User: The site mixes a proline-rich loop, hydrophobic side chains and exposed charges of both signs. How can a 72-residue minibinder suit them all?
The target is NGG1p interacting factor 3 from Saccharomycetales: MSKRQKVQLAVSALKRLYPLELADSSWDNTGLLVDSSGVNSSSTPLSILLTIDLTSKVAQEAIKSKTDLIVAYHPFIFRPLKSITPSGGSQQDSLIQLIANGVSVYSPHTAVDAVQGGVNDWLCEALESNPTRSVIEPSKVTEGAGMGRVVTLSQPTDIVDLVKRIKEHLELPYIQLATPPVLNSNLPPRVETVAICAGSGSSVFSGVKADLYFTGEMSHHETLALVESGSYVITCNHSNTERGYLKEMKAKLEEELLKQGLKYNVDISREDRDPLVVV
The starting binder is: SMSRYERLLADFEAGRLSARDFGRQLERTDVNRRQVYQAERVVLIGFLYGDVSESDYRAFVAVAYRLEAENR

Folding the sequences together gives this model.
């Protein structure tokens, strides 16, 4: 079996797990964005590296470990390129090096956000086991899929407990919490409903009423508007709400490949990090 | 003059009354749900800024839950 055939089998497994029709093709760039499978022979077994972002550090990690396929949650190529040069920045330089070393790149992006059991459902599990939930922006393609979630907690819950659960789930020592004003004393301080969106939640949360908004990032103005309306806001930095899902993606991809009699190596990047660090 | 609730809140905010003792005194005070919610928010801020221990925070919240359940 050629490297090209092995890579195509991995891509097919990824498309079964994260159907690209769930991604918003009007703006998103998903699929096999770099096909280098004709450049050299594969590792044996085929080597897959999962990452949220394909940074220069992750690209070097992939080359050193002889990775055949990178699954980068965020699209490595987002806008059309008119040229590919080292002077185009560290990402274009990485692209040149990845191609030269036979490393292909696949990006599922918002298909992972939308699918049932994807990153947003994984974030719901932070709050309590198998919580009651609904989809904020339902998919037009697949029932039960879509962007964002609203969780209804099984009982009113103290914000301090939710903060602890979120920190533990995301494996973060610190997260950011905005609290509503003391003067808003007509609203109970405990949380019953939580709006959830991995990454950036501002547009998904528009028009959504919840006691707590849980996302990776949100602008100052939007955060202020929500707390002044009586809600809590938690932010964790963008990719910190996404990276922990890679363990689930690894397990699902391994299972899907095994159904096809395939035993590829699937690893999670050790170099992938949110660019922001709390100090 | 200030109500008993207002005096207890002022004592807590000034550091003269612990969150744990604030809760104990509120159980013995005629408070409405708005006052309980306000006290919870004030004690939460004290906890987040490190002025209230987790043990005292938990003790206060347990009281607040009981007072809310009494439909005051």
């Amino acid at each position: 079996m050629s490297k090209r055939q092995k890579v195509q089998l991995a891509v097919s497994a990824l498309k079964r797990l994260y159907p690209l029709e769930l991604a918003d093709s009007s703006w998103d760039n998903t699929g096999l964005l770099v096909d280098s499978s004709g450049v050299n022979s594969s590792s044996t077994p085929l080597s897959i590296l999962l990452t949220i972002d394909l940074t220069s550090k992750v690209a070097q990690e992939a080359i050193k470990s002889k990775t055949d396929l990178i699954v980068a949650y965020h699209p490595f190529i987002f806008r059309p390129l008119k040229s590919i040069t080292p002077s185009g920045g560290s990402q274009q330089d990485s692209l040149i090096q990845l191609i030269a070393n036979g490393v292909s790149v696949y990006s599922p992006h918002t298909a992972v956000d939308a699918v049932q059991g994807g990153v947003n459902d994984w974030l719901c599990e932070a709050l309590e086991s198998n919580p009651t939930r609904s989809v904020i922006e339902p998919s037009k393609v697949t029932e039960g899929a879509g962007m964002g979630r609203v969780v209804t907690l099984s009982q009113p819950t103290d914000i301090v407990d939710l903060v602890k659960r979120i920190k533990e789930h995301l494996e973060l020592p610190y997260i950011q919490l905005a609290t509503p004003p003391v003067l808003n004393s007509n609203l109970p301080p405990r949380v019953e409903t939580v709006a959830i969106c991995a990454g950036s939640g501002s547009s998904v949360f528009s028009g959504v009423k919840a006691d707590l908004y849980f996302t990776g990032e949100m602008s100052h103005h939007e955060t202020l508007a929500l707390v002044e309306s009586g809600s809590y806001v938690i932010t964790c930095n963008h990719s910190n709400t996404e990276r922990g899902y890679l363990k689930e993606m690894k397990a699902k991809l391994e299972e899907e490949l095994l159904k096809q009699g395939l035993k590829y190596n699937v690893d999670i990047s050790r170099e992938d990090r949110d660019p922001l660090v709390v100090v | 003059s200030m109500s008993r609730y207002e005096r207890l809140l002022a004592d807590f905010e000034a550091g003269r009354l612990s969150a744990r003792d604030f809760g104990r005194q509120l159980e013995r005070t005629d408070v409405n749900r708005r006052q309980v919610y306000q006290a919870e928010r004030v004690v939460l801020i004290g906890f987040l800024y490190g002025d209230v221990s987790e043990s005292d925070y938990r003790a206060f919240v347990a009281v607040a839950y009981r007072l809310e359940a009494e439909n005051r």

Advisor: It has to cover the nonpolar surfaces while leaving polar groups with partners or water, here using its third and fourth helices. All the structures and outcomes we discuss are computed, not measured. The best binder so far is the template for each variant.

User: In helix 3, Arg34 hydrogen-bonds to target Asn186, and Glu40 rests on target Pro189. What do R34L and E40R do together?

Advisor: They are predicted to weaken binding, so the template stays. Leu34 touches target Asn184 instead, Arg40 hydrogen-bonds to the loop backbone, and binder Arg41 changes partners. The new bonds may not repay those lost, but neither edit can be blamed alone.

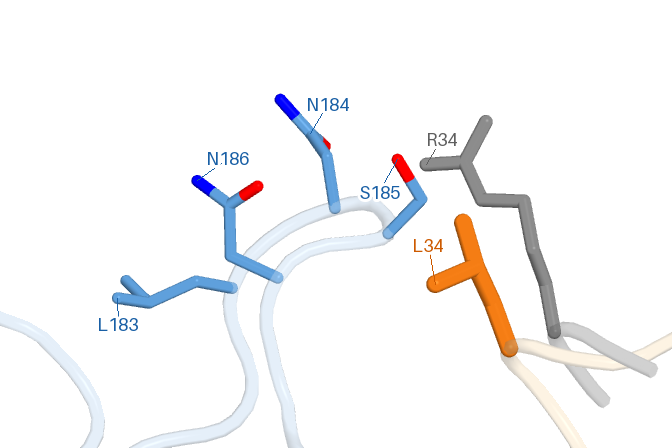
R34L near target residues Leu183 to Asn186, with the old side chain gray, the new one orange and the target blue. The close-ups each come from a single predicted structure, whose polar contacts are dashed; a bond that most other predictions lack is treated as absent in the text.

User: Glu54, in helix 4, forms a salt bridge with target Lys164. What about E54D?

Advisor: Predicted binding is greatly reduced, and the binder has no reliable placement. Aspartate keeps the charge but is one carbon shorter, so reach probably matters.

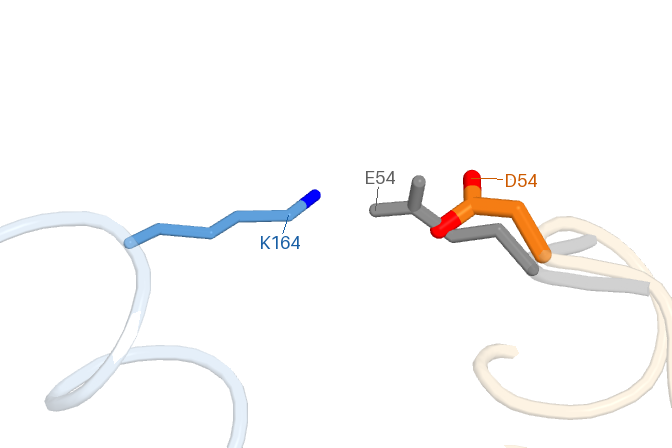
E54D overlaid on the template's pose, with target Lys164.

User: And E40Q alone, where the glutamate lies against target Pro189?

Advisor: It scores far above the starting design and becomes the template. Gln40 still touches Pro189, while target Asp158 gains a hydrogen bond from binder Tyr65 and loses its salt bridge with binder Arg58. A neutral amide is plausibly easier than a carboxylate to bury against proline.

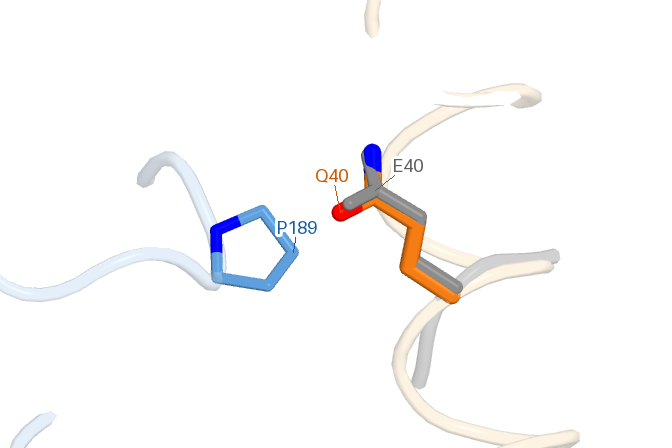
E40Q beside target Pro189.

User: Tyr57, in helix 4, hydrogen-bonds to target Asp158 and leans on it and Val160. How does Y57T fare?

Advisor: It is predicted to destabilize the complex severely, leaving the pose uncertain. Threonine has a hydroxyl, but probably cannot reach as far or cover as much as tyrosine.

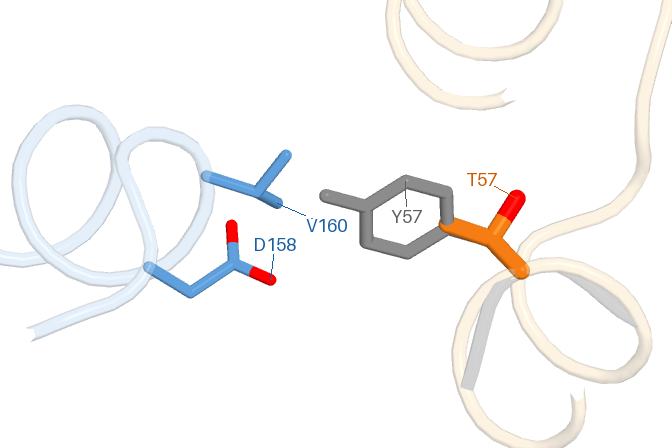
Y57T superimposed on the template's pose, with target Asp158 and Val160.

User: Val36 has no stable target contact. Arg41 touches target Val182 and Pro189 and hydrogen-bonds to the Leu187 backbone. What happens with V36I plus R41W?

Advisor: The pair scores below the template. Ile36 stays out of contact, while Trp41 keeps arginine's partners and adds target Pro180, Pro188 and Tyr232. However, binder Tyr37 loses Pro189 and binder Val42 loses Val182. The bulky ring may crowd its neighbors, though its effect is not isolated.

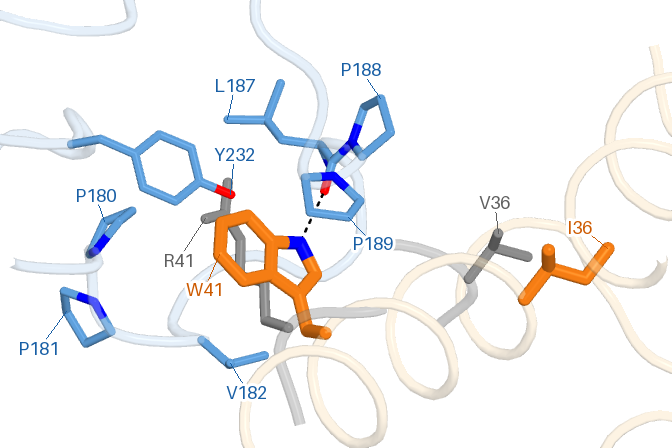
V36I and R41W, with target residues including Pro180, Val182, Pro189 and Tyr232.

User: Phe47, in helix 3, sits against target Val160. What does F47H do?

Advisor: Predicted binding is reduced. His47 still meets Val160, but a smaller, more polar ring is probably a poorer match for valine's methyl groups.

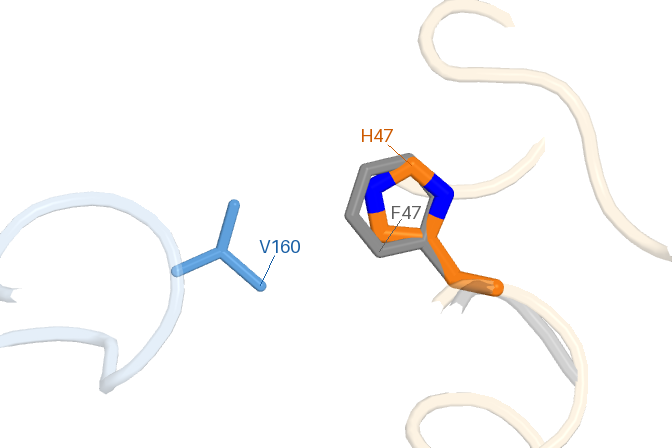
F47H next to target Val160.

User: Tyr37 lies along the target loop from Asn186 to Pro189, and Glu68 pairs with target Arg190. What about Y37E with E68S?

Advisor: This variant falls far below the template, with no dependable pose. It removes both an aromatic surface and a salt-bridging charge, and either loss could be responsible.

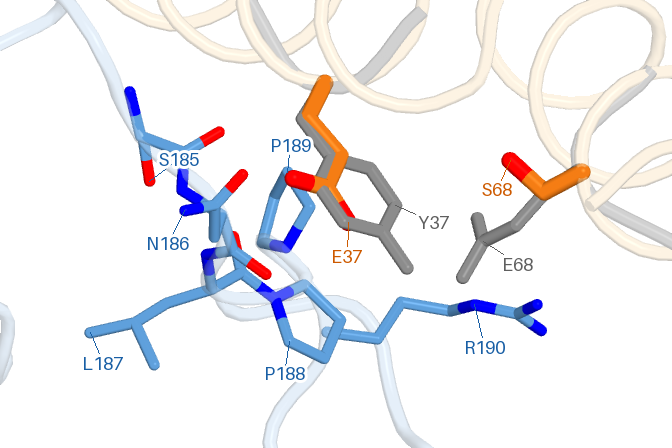
Y37E and E68S laid onto the template's pose, with target residues Ser185 to Arg190.

User: Suppose F47A and E54Y are combined, replacing the side chains that meet target Val160 and Lys164?

Advisor: They are predicted to weaken binding sharply, and the binder's position becomes unclear. Alanine offers little to cover valine, and tyrosine cannot form a salt bridge. Both may contribute, since other edits at each position also score lower.

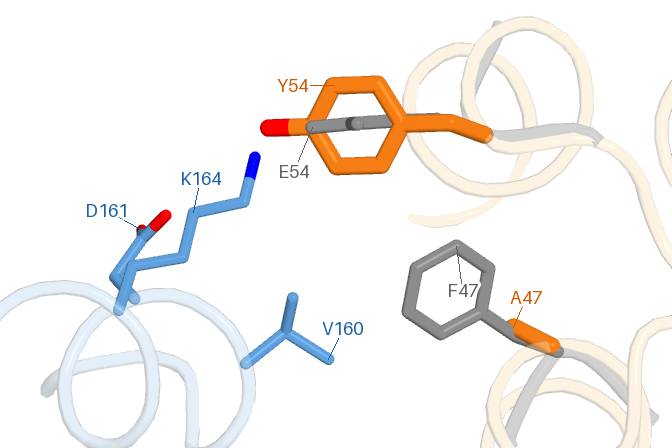
F47A and E54Y overlaid on the template's pose, with target Val160, Asp161 and Lys164.

User: What about Y37R alone, at the tyrosine spanning target Asn186 to Pro189?

Advisor: It scores far below the template. Arg37 touches only Asn186, hydrogen-bonding to its backbone, and binder Arg41 slips off Pro189. A flexible, charged chain seems a poor substitute for a flat ring against prolines.

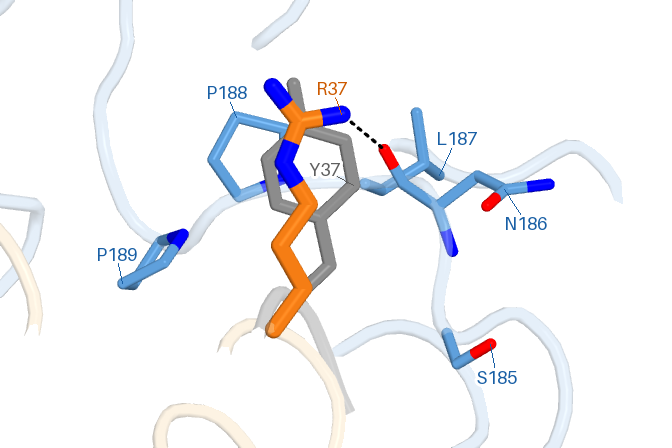
Y37R beside target residues Ser185 to Pro189.

User: Glu68, in helix 4, makes that salt bridge to target Arg190. How does E68G do?

Advisor: It is predicted to destabilize the complex greatly. Gly68 makes no lasting contact, and binder Arg41 and Val42 lose some of their hold on the loop. The missing charge likely matters, and glycine may also loosen the helix.

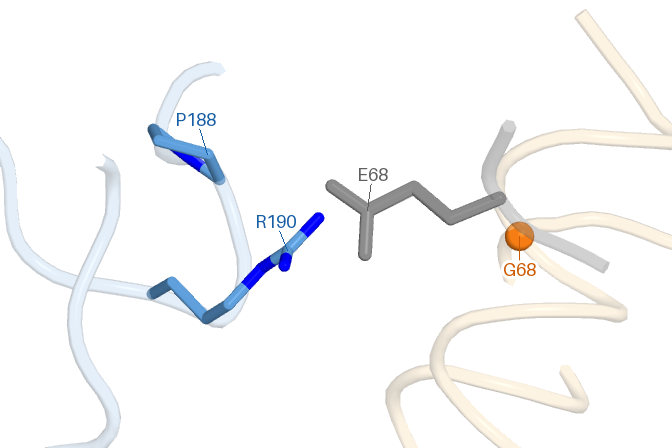
E68G with target Pro188 and Arg190.

User: Gln40 rests on target Pro189. What is the outcome of Q40L?

Advisor: Predicted binding is much reduced. Leu40 touches the same proline, so the contacts do not explain the drop. Being uncharged is apparently not enough, and the polar amide may suit this spot.

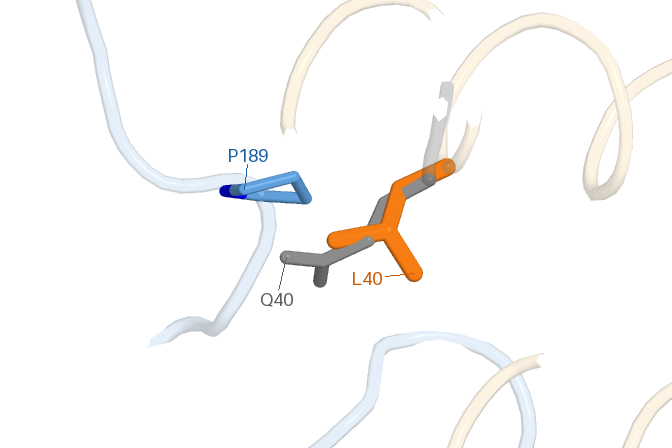
Q40L against target Pro189.

User: Tyr57 contacts target Asp158 and Val160, with a hydrogen bond to the aspartate. What does Y57F do?

Advisor: The variant scores far below the template, and no trustworthy pose emerges. Only the hydroxyl is removed, which points to the Asp158 hydrogen bond. Taken with Y57T, this suggests the position needs a hydroxyl held at a ring's length.

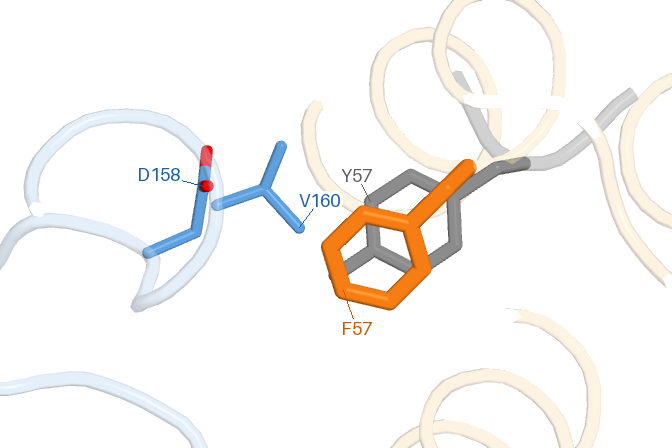
Y57F superimposed on the template's pose, with target Asp158 and Val160.

User: Neither Tyr49 in helix 3 nor Ala69 in helix 4 touches the target consistently. What about Y49H with A69D?

Advisor: Predicted binding is improved, and this variant becomes the template. His49 remains out of contact, while Asp69 joins Glu68 in pairing with target Arg190. Binder Arg41 and Tyr65 also settle against target Pro180 and Asp158, respectively. The added salt bridge is a plausible cause, but His49 may contribute too.

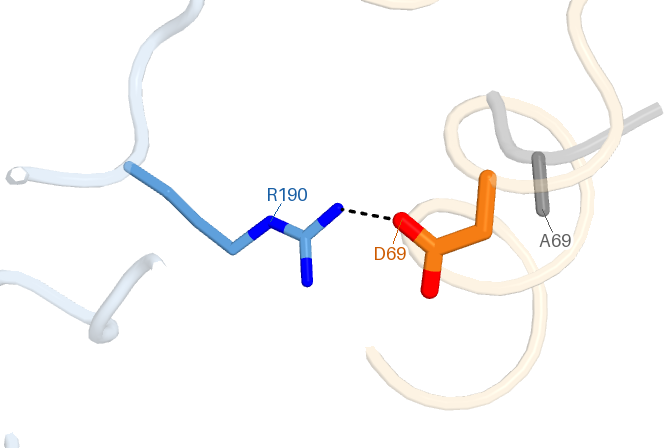
A69D near target Arg190.

User: Tyr37 still covers target Asn186 through Pro189. How does Y37I fare?

Advisor: It is predicted to weaken binding. Ile37 reaches only Pro188, binder Arg41 loses Pro189, and binder Arg72 comes close to the like-charged target Arg190. Isoleucine is hydrophobic but, like arginine, seems to lack the breadth to cover this loop.

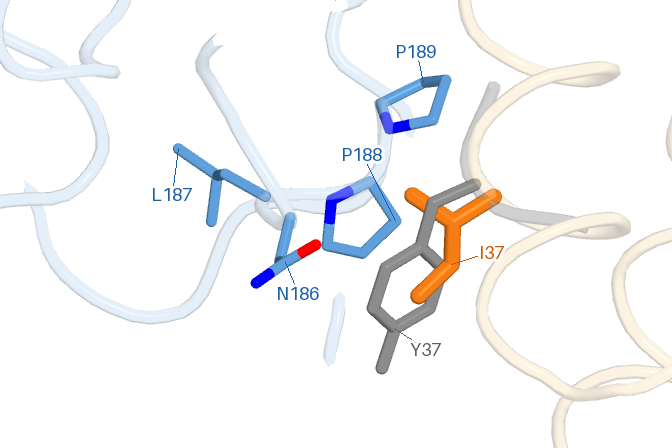
Y37I beside target residues Asn186 to Pro189.

User: And Q40H, at the glutamine lying on target Pro189?

Advisor: It scores below the template. His40 keeps Pro189 and adds a hydrogen bond to target Asp158, while binder Ile45 touches target Thr179. These gains leave the decline unexplained, though a rigid ring may fit less comfortably than glutamine.

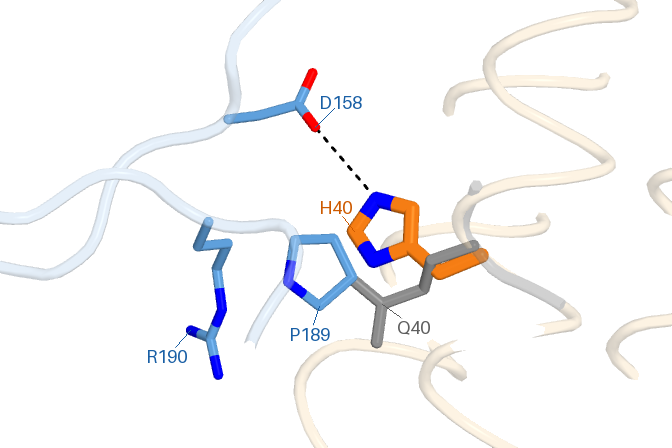
Q40H with target Asp158, Pro189 and Arg190.

User: Which design comes out best, then?

Advisor: The one carrying E40Q, Y49H and A69D, which scores far above the start and has a confidently predicted interface. Its sequence is: SMSRYERLLADFEAGRLSARDFGRQLERTDVNRRQVYQAQRVVLIGFLHGDVSESDYRAFVAVAYRLEDENR

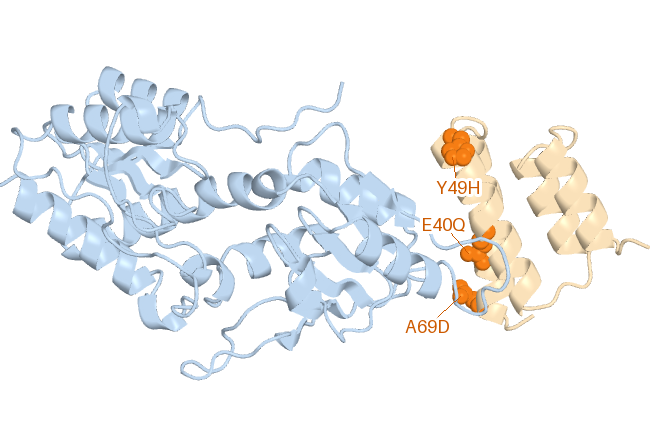
The final complex, with the target pale blue, the binder pale orange and the side chains that differ from the start as orange spheres.

User: What does this target want from a binder?

Advisor: Along the target's proline-rich loop, the predictions favor a broad aromatic ring at binder position 37 and the neutral amide of Gln40, with Arg41 bonding to the backbone. Against target Val160 and Asp158, they favor a nonpolar ring at 47 and tyrosine, hydroxyl included, at 57. Acids should face the target's basic residues: glutamate at 54 for Lys164, and glutamate at 68 for Arg190, probably helped by aspartate at 69. Binder Leu44 and Leu48 cover target Ile159, Tyr232 and Leu177, though no variant tests them.

The predictions argue against shortening or removing those acids, replacing those rings, or putting a charge, leucine or histidine at 40. Extra contacts alone are a poor guide, since the variants with Trp41 and His40 both add some and still score lower.